# Recognition of pantothenate synthetase by an antibody Fv

An aspartate projects from a helix of pantothenate synthetase from Chloroflexota, placing a negative charge beside a nonpolar patch of leucine and phenylalanine. The starting antibody Fv laid its third heavy-chain loop, CDR-H3, across this spot.

Target: MRMLLRAIIPTDAGNARFKDGSMKEALDSVLGDMNPEAVYFYLENGRRACIMIFEMNDVSQLPAAVEPWFLSMGADVTLVPVMNGEDFEKAGPSLGATIQKYQKYM

Starting Fv: VH: QVQLQQPGAELVKPGASVKLSCKASGYTFTSSSMHWVKQRPGRGLEWIGRITPNLGNIAYNEKFKSKATLTVDKPSSTAYMALSSLTSADSAVYYCARYRMTLFGIDLYWGQGTTLTVSS VL: QAVVTQESALTTSPGETVTLTCRSSTGAVTDGHHPNWVQEKPDHLFTGLIGGTSYRQPGVPARFSGSLIGDKAALTITGGQTEDEAIYFCALRFDSLWVFGGGTKLTVL

The predicted pose of the binder on its target:
């Protein structure tokens, strides 16, 4: 299942990881675990943020996906299922049927 | 120093199963994925699958889903690939490769390979 | 199913620059395909060179560089040496799957 993880790193925690020299090692370790299809680093409301797209085979993998962010950086984590264009195309028949069934409530 | 230790050769009979090993050292085993690759003369390289030791995530090439099973033993830092219902088409060199995704790119380290011979 | 295509063979001379290419049947190769370049030398000696579009792995000589050129991933050897005679494979990622190209045999004369 394709997932989006968004991690927002508190400024003090991020500064500590840069100061003690462990930021790259922590991020590399998380990237090695997640093997993401895409990774982006950006600013969200003035805080260091990371988005990654990765595959989760089973919901029991959730703690191992999020705890590294909690434990290494004290990050706020959002984890949600997402679709790319091919995934969206596969959803077409069921989307069409659903729209037809519920259109009467618009 | 990264090292991936694979047995040099395995000789097995058709219809049997084999479990190929890849013992890792020189890095934190749970911080990298392990890939498996098949090489036959004239056929190039075929990606079989990967396993992430900590997350437990596995992906297979569809061609190998019914042939190969990937596992790890974290305490021994060893990755395994079991191959079932062996035929002469399974005779090949099989590599494990440590795949480390980093902030800047991918570090890829290959084992020396195991030559599997399936012969009556 | 995606097919990854490479030149079957190329010839160069010591000191010359040569570029190997890696094409996808699905369309343009992008950074999202995580192009990987691997060198095979005799007795099944595989060495990772480029991991991702342009990341040169630690210990790889600076004459090796990776890029995207047009719709393809490319490996450029600037000032090739006789020891660069080898087979070069590219691999591209499609979602959770990896596909190898057929390999390019580089001869240095």
């Amino acid at each position: 299942m394709r997932m989006l993880l968004r991690a927002i790193i508190p400024t003090d925690a991020g500064n500590a990881r840069f100061k003690d020299g462990s930021m790259k090692e922590a991020l590399d370790s998380v990237l090695g675990d997640m093997n993401p299809e895409a990774v982006y680093f950006y600013l969200e409301n003035g805080r260091r943020a990371c988005i990654m797209i990765f595959e989760m085979n089973d919901v029991s993998q959730l703690p191992a996906a999020v705890e590294p962010w909690f434990l290494s950086m004290g990050a706020d984590v959002t984890l949600v299922p997402v679709m790319n264009g091919e995934d969206f195309e596969k959803a077409g028949p069921s989307l069409g049927a659903t729209i037809q069934k519920y259109q009467k409530y618009m | 120093q990264v090292q991936l230790q694979q047995p040099g050769a395995e000789l097995v009979k058709p219809g049997a199963s084999v479990k190929l090993s890849c013992k890792a050292s020189g890095y934190t085993f749970t911080s990298s994925s392990m890939h498996w690759v098949k090489q036959r003369p004239g056929r190039g390289l075929e990606w079989i699958g990967r396993i992430t030791p900590n997350l437990g995530n596995i992906a297979y090439n569809e061609k190998f889903k019914s042939k190969a099973t990937l596992t790890v033993d974290k305490p021994s830092s060893t990755a395994y690939m079991a191959l079932s219902s062996l035929t002469s088409a399974d005779s090949a060199v099989y590599y494990c490769a440590r795949y480390r995704m980093t902030l800047f790119g991918i570090d890829l380290y290959w084992g020396q390979g195991t030559t599997l011979t399936v012969s009556s | 199913q995606a097919v990854v295509t490479q030149e079957s063979a190329l010839t160069t001379s010591p000191g010359e620059t040569v570029t190997l290419t890696c094409r996808s049947s699905t369309g343009a190769v992008t950074d999202g395909h995580h192009p990987n370049w691997v060198q095979e030398k005799p007795d099944h000696l595989f060495t990772g060179l480029i991991g991702g579009t342009s990341y040169r792995q630690p210990g790889v000589p600076a004459r090796f560089s990776g890029s995207l050129i047009g719709d393809k991933a490319a490996l450029t050897i600037t000032g090739g040496q006789t020891e660069d005679e080898a087979i070069y494979f590219c691999a591209l990622r499609f979602d959770s799957l990896w596909v190898f190209g057929g390999g390019t045999k580089l001869t240095v004369l």

All structures, and all verdicts on binding, came from computation rather than measurement. Numbering runs sequentially along each chain. Antibody residues are marked HC (heavy chain) or LC (light chain), and unmarked residues belong to the target. Each mutant was built from and compared with the reference, the best design up to that point.

## The D28 helix and the acidic edge at E37

The first mutant combined HC T102I with LC D95G. The threonine had rested against D28, while the aspartate had paired with R2 close to the acidic E37 and E86. Relative to the starting Fv, the pair made a better predicted binder, which became the reference. The isoleucine still lay on D28, and the glycine made little contact. HC M101 gained a backbone hydrogen bond to target G32, although HC R100 lost its salt bridge to D28. Relief of charge repulsion or better packing could each have contributed.

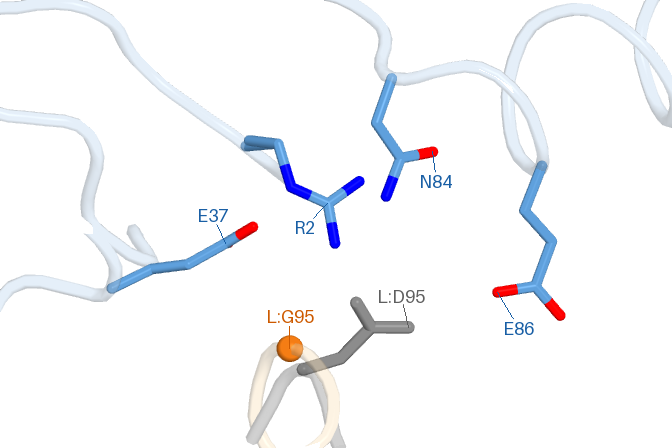
LC D95G is shown with R2, E37, N84 and E86, with the old side chain gray, the new residue orange and the target blue. Here and below, any dashes link polar atoms that lie close in one sampled model; the discussion ignores those that don't recur across predictions.

In HC T30N/S31R/G56L/F104L, the phenylalanine had leaned on K24, and the other three residues had only grazed the target. The set conferred greatly diminished predicted binding. The arginine bonded to S29 and paired with D33, but HC N30 and HC L104 found no steady partner, HC L56 remained marginal, and HC N54 stopped packing against D33. A new salt bridge evidently could not offset the other changes.

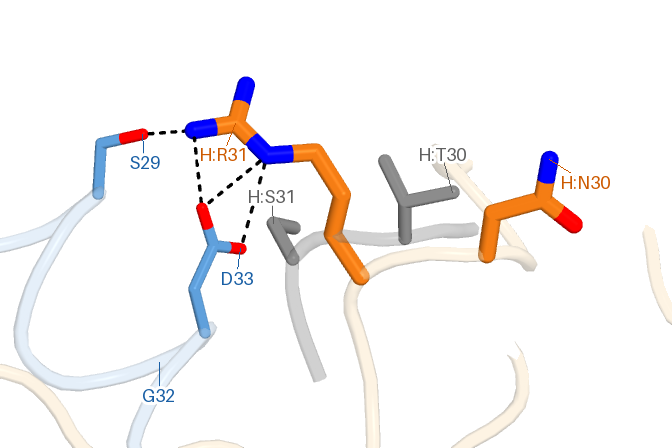
HC T30N/S31R is shown with target S29, G32 and D33.

HC N54L/N57D/M101I/I102T replaced two asparagines, one hydrogen-bonded to D33 and the other to target E55 and N57, together with the methionine on L31, N35 and P36 and the isoleucine on D28. Carrying these substitutions, the Fv was expected to attach far less firmly. No reliable pose emerged, so contacts could not explain the loss.

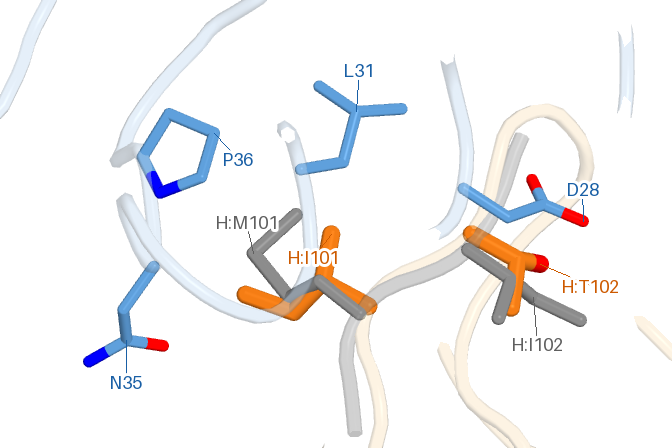
HC M101I/I102T is shown with D28, L31, N35 and P36.

HC S32R/I102N altered a serine that skimmed target G32 and the isoleucine on D28. This mutant was computed to be much the weaker binder. Neither new side chain made appreciable contact, and despite some added packing elsewhere, the hydrogen bonds from HC M101 and LC H34 to the target backbone disappeared. Added bulk or lost nonpolar surface may have shifted the loops.

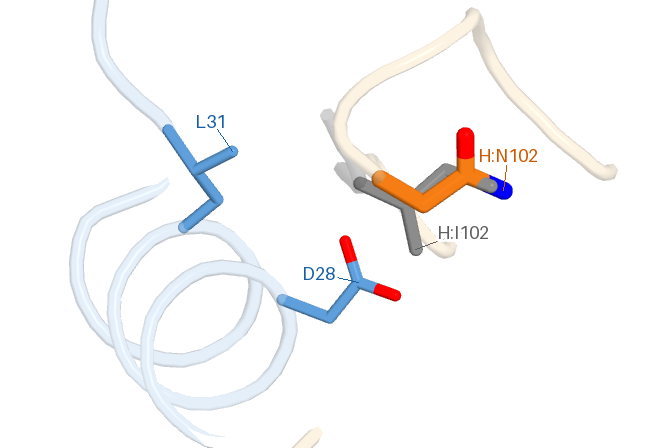
HC I102N is shown with D28 and L31.

## The Q61 patch and the N35 loop

In HC S31N/L55I/M101T/F104E, the serine had been peripheral and the leucine had covered F54, Q61, A64 and A65. The methionine had met L31, N35 and P36, and the phenylalanine K24. The substitutions gave a roughly equivalent predicted binder and were not kept. The glutamate formed a salt bridge with K24, albeit near D28, while the isoleucine lost F54 and the threonine lost N35 and P36. Gains and losses may have cancelled.

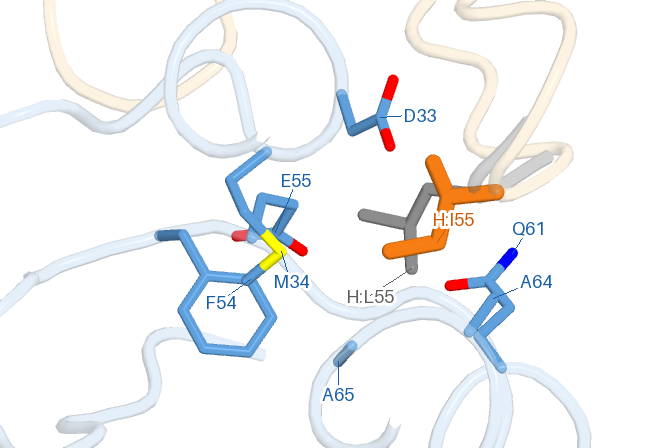
HC L55I is shown with D33, M34, F54, E55, Q61, A64 and A65.

HC G56L alone replaced a CDR-H2 glycine that brushed target N57 and Q61. Judged against the reference, it conferred diminished binding in the model. The leucine found almost nothing to touch, and HC N54 lost its packing on D33, though HC L55 gained a backbone bond to Q61. The loop probably benefited from glycine's small size or conformational freedom.

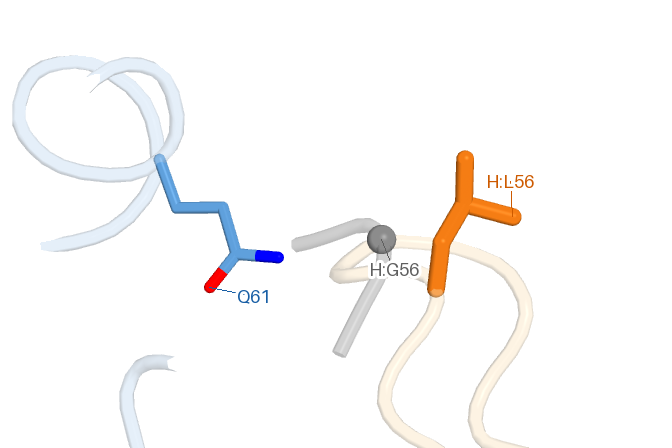
HC G56L is shown with Q61.

HC M101V shortened the CDR-H3 side chain lying on L31, N35 and P36. With it, the Fv was predicted to attach more firmly, and it became the reference. Valine preserved those contacts and the backbone bond to target G32. CDR-H2 gained hydrogen bonds to Q61, while HC I58, HC L103 and LC S96 gave up contacts with target N57, L31 and E55, respectively. A compact side chain plausibly covered the same surface with less flexibility to lose on binding.

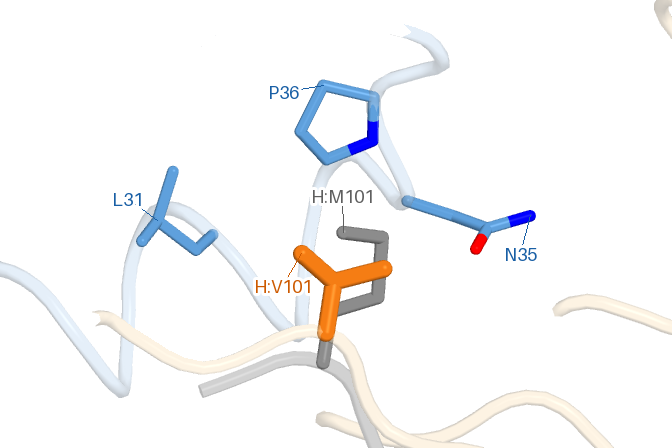
HC M101V is shown with L31, N35 and P36.

HC N57D put a charge in place of an amide that bonded to the E55 backbone and to target N57 and Q61. The mutant was by far the weaker binder in the prediction. Of those bonds, only that to Q61 survived. The salt bridge from HC R50 to E55 and the backbone bond from HC L55 to Q61 also broke. Aspartate cannot donate a side-chain hydrogen bond, and it was probably repelled by E55.

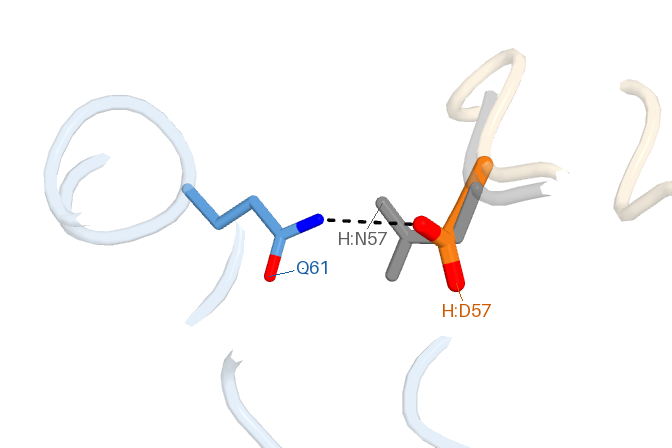
HC N57D is shown with Q61, with the old binder laid onto the new pose.

## The helix face from K24 to D33 and its flanks

In HC S32A/L55M/R100K/F104E, the serine had skimmed target G32, and the other three residues had rested on Q61, D28 and K24, respectively. The set made a better predicted binder and became the reference. Methionine spanned F54, Q61 and A64, lysine bonded to the D28 backbone and lay over target G32, and glutamate paired with K24. The alanine stayed peripheral, while HC L103 regained K24 and L31. Broader packing and charge pairing were plausible causes, but no single substitution could be credited.

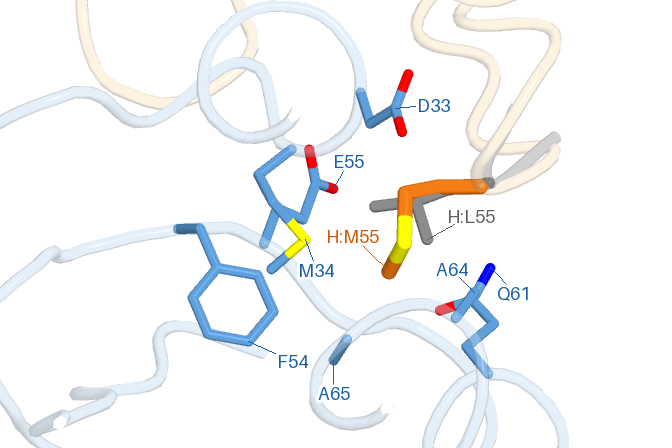
HC L55M is shown with D33, M34, F54, E55, Q61, A64 and A65.

HC K100N exchanged the lysine that reached target D28 and G32. It conferred diminished predicted binding. The asparagine only grazed target G32, and HC M55 slipped off A64. A long, positive side chain probably suited this acidic helix face better than a short, neutral one.

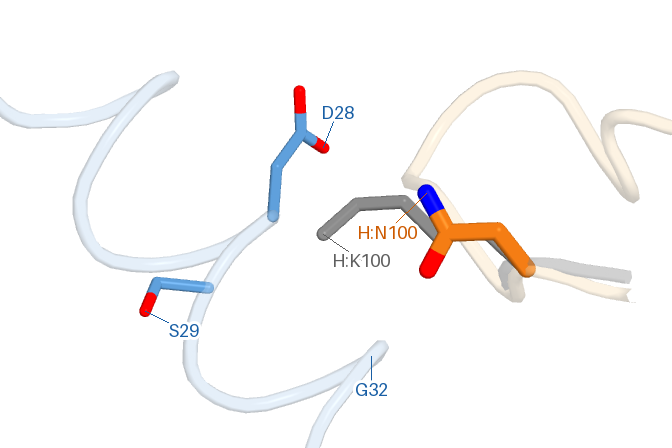
HC K100N is shown with target D28, S29 and G32.

HC R50H/K100R changed the same lysine and the arginine paired with E55. The Fv was expected to attach about as firmly, and the reference stood. Both new residues made only faint contact, while HC S33 gained a hydrogen bond to N35. That bond may have compensated, or charge at HC 100 may have mattered more than lysine's particular contacts.

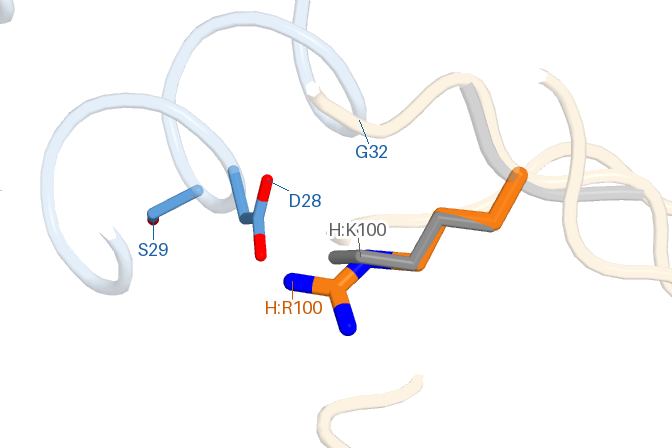
HC K100R is shown with target D28, S29 and G32.

## The nonpolar surfaces at F54 and F41

HC S31Y/R50Y/N54R/M55I replaced a peripheral serine, the partner of E55, the asparagine against D33, and the methionine on F54, Q61 and A64. The mutant was modelled as a much weaker binder. The new arginine paired with D33, but both tyrosines scarcely reached the target, the isoleucine shifted to M34 and A64, and HC N57 and HC K100 each lost hydrogen bonding. Again, a salt bridge to D33 appeared insufficient to offset losses elsewhere.

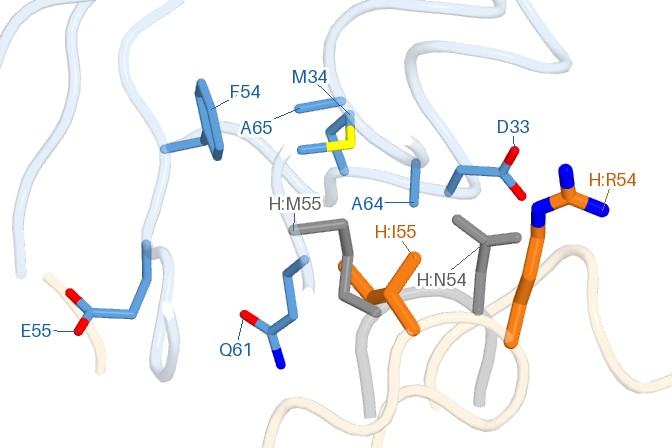
HC N54R/M55I is shown with D33, M34, F54, E55, Q61, A64 and A65.

HC S33Y/L103G/E104D was combined with LC G32S. The leucine had nestled among K24, L27, L31 and F41 with its backbone bonded to D28, and the glutamate had paired with K24. The serine and glycine had merely brushed N35 and E37, respectively. These substitutions made a far poorer predicted binder, for which no dependable pose was found. Loss of the leucine's packing was a plausible cause, but was not isolated.

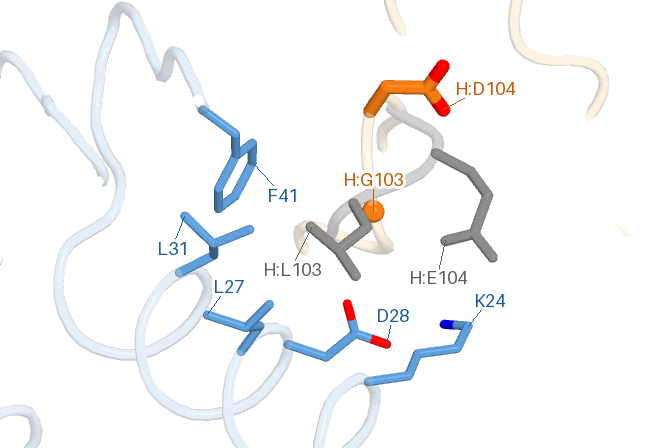
HC L103G/E104D is shown with K24, L27, D28, L31 and F41, with the mutant laid onto the earlier design's pose.

HC M55I alone changed the residue that covered F54, Q61 and A64 and bonded through its backbone to Q61. It conferred diminished computed binding. Isoleucine lost A64 and the backbone bond, and neighboring hydrogen bonds rearranged. Branching close to the backbone probably fitted this patch less well than methionine's flexible chain.

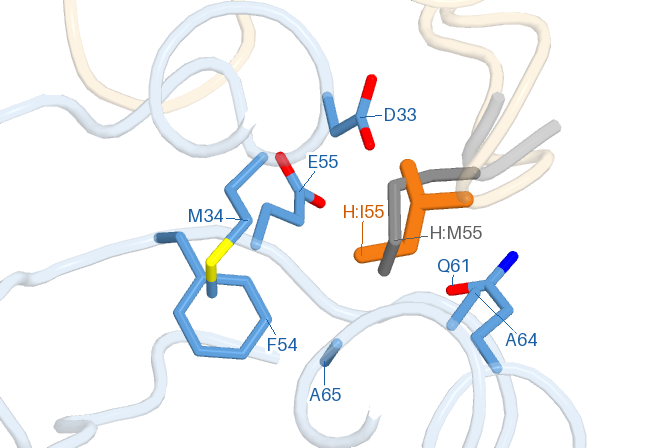
HC M55I is shown with D33, M34, F54, E55, Q61, A64 and A65.

HC S31T/M55I changed that methionine along with the serine bordering target S29, G32 and D33. The Fv was predicted to attach less firmly. Threonine stayed marginal. Isoleucine kept A64 this time but again lacked the backbone bond to Q61, and the links from HC R50 to E55 and from HC K100 to D28 were lost. Touching A64 was apparently not enough to stand in for methionine.

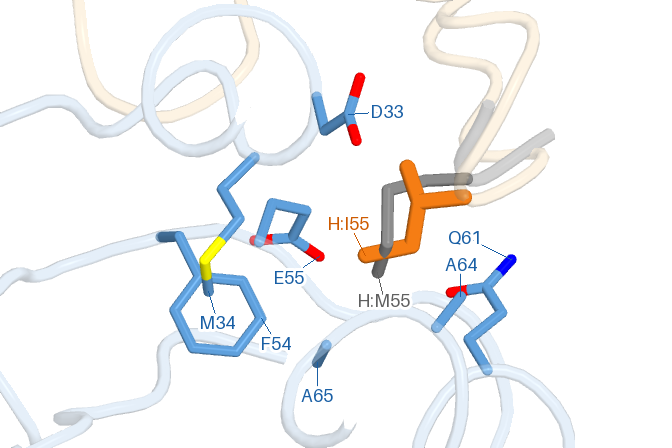
HC M55I in the double mutant is shown with D33, M34, F54, E55, Q61, A64 and A65.

## The interface as a whole

The best design carried HC S32A/L55M/R100K/M101V/T102I/F104E and LC D95G, and was predicted to bind far better than the starting Fv.

Final Fv: VH: QVQLQQPGAELVKPGASVKLSCKASGYTFTSASMHWVKQRPGRGLEWIGRITPNMGNIAYNEKFKSKATLTVDKPSSTAYMALSSLTSADSAVYYCARYKVILEGIDLYWGQGTTLTVSS VL: QAVVTQESALTTSPGETVTLTCRSSTGAVTDGHHPNWVQEKPDHLFTGLIGGTSYRQPGVPARFSGSLIGDKAALTITGGQTEDEAIYFCALRFGSLWVFGGGTKLTVL

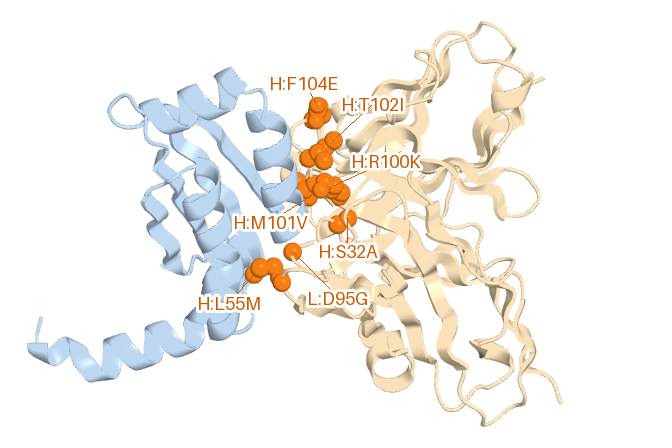
The final complex is shown with the target pale blue, the binder pale orange, and side chains that differ from the start as orange spheres.

The predictions favored a CDR-H3 with a nonpolar center and charged flanks. The center comprised compact valine at HC 101 against L31, N35 and P36, isoleucine at HC 102 on D28, and leucine at HC 103 reaching L27 and F41. A long cation suited HC 100, and glutamate at HC 104 met K24. Among these, only the preferences at HC 100 and HC 101 rested on single substitutions.

In CDR-H2, they favored methionine at HC 55 over the F54 patch, glycine at HC 56, and a neutral amide at HC 57 beside E55. LC H34 and LC R93 held the target backbone from N35 to E37, and the best design had no acid at nearby LC 95.

The predictions disfavored isoleucine in place of HC M55, bulk at HC 56, an acid at HC 57, and a short neutral residue at HC 100. They also went against combinations that stripped nonpolar side chains from HC 102 or HC 103, or that gained a salt bridge to D33 while giving up existing contacts.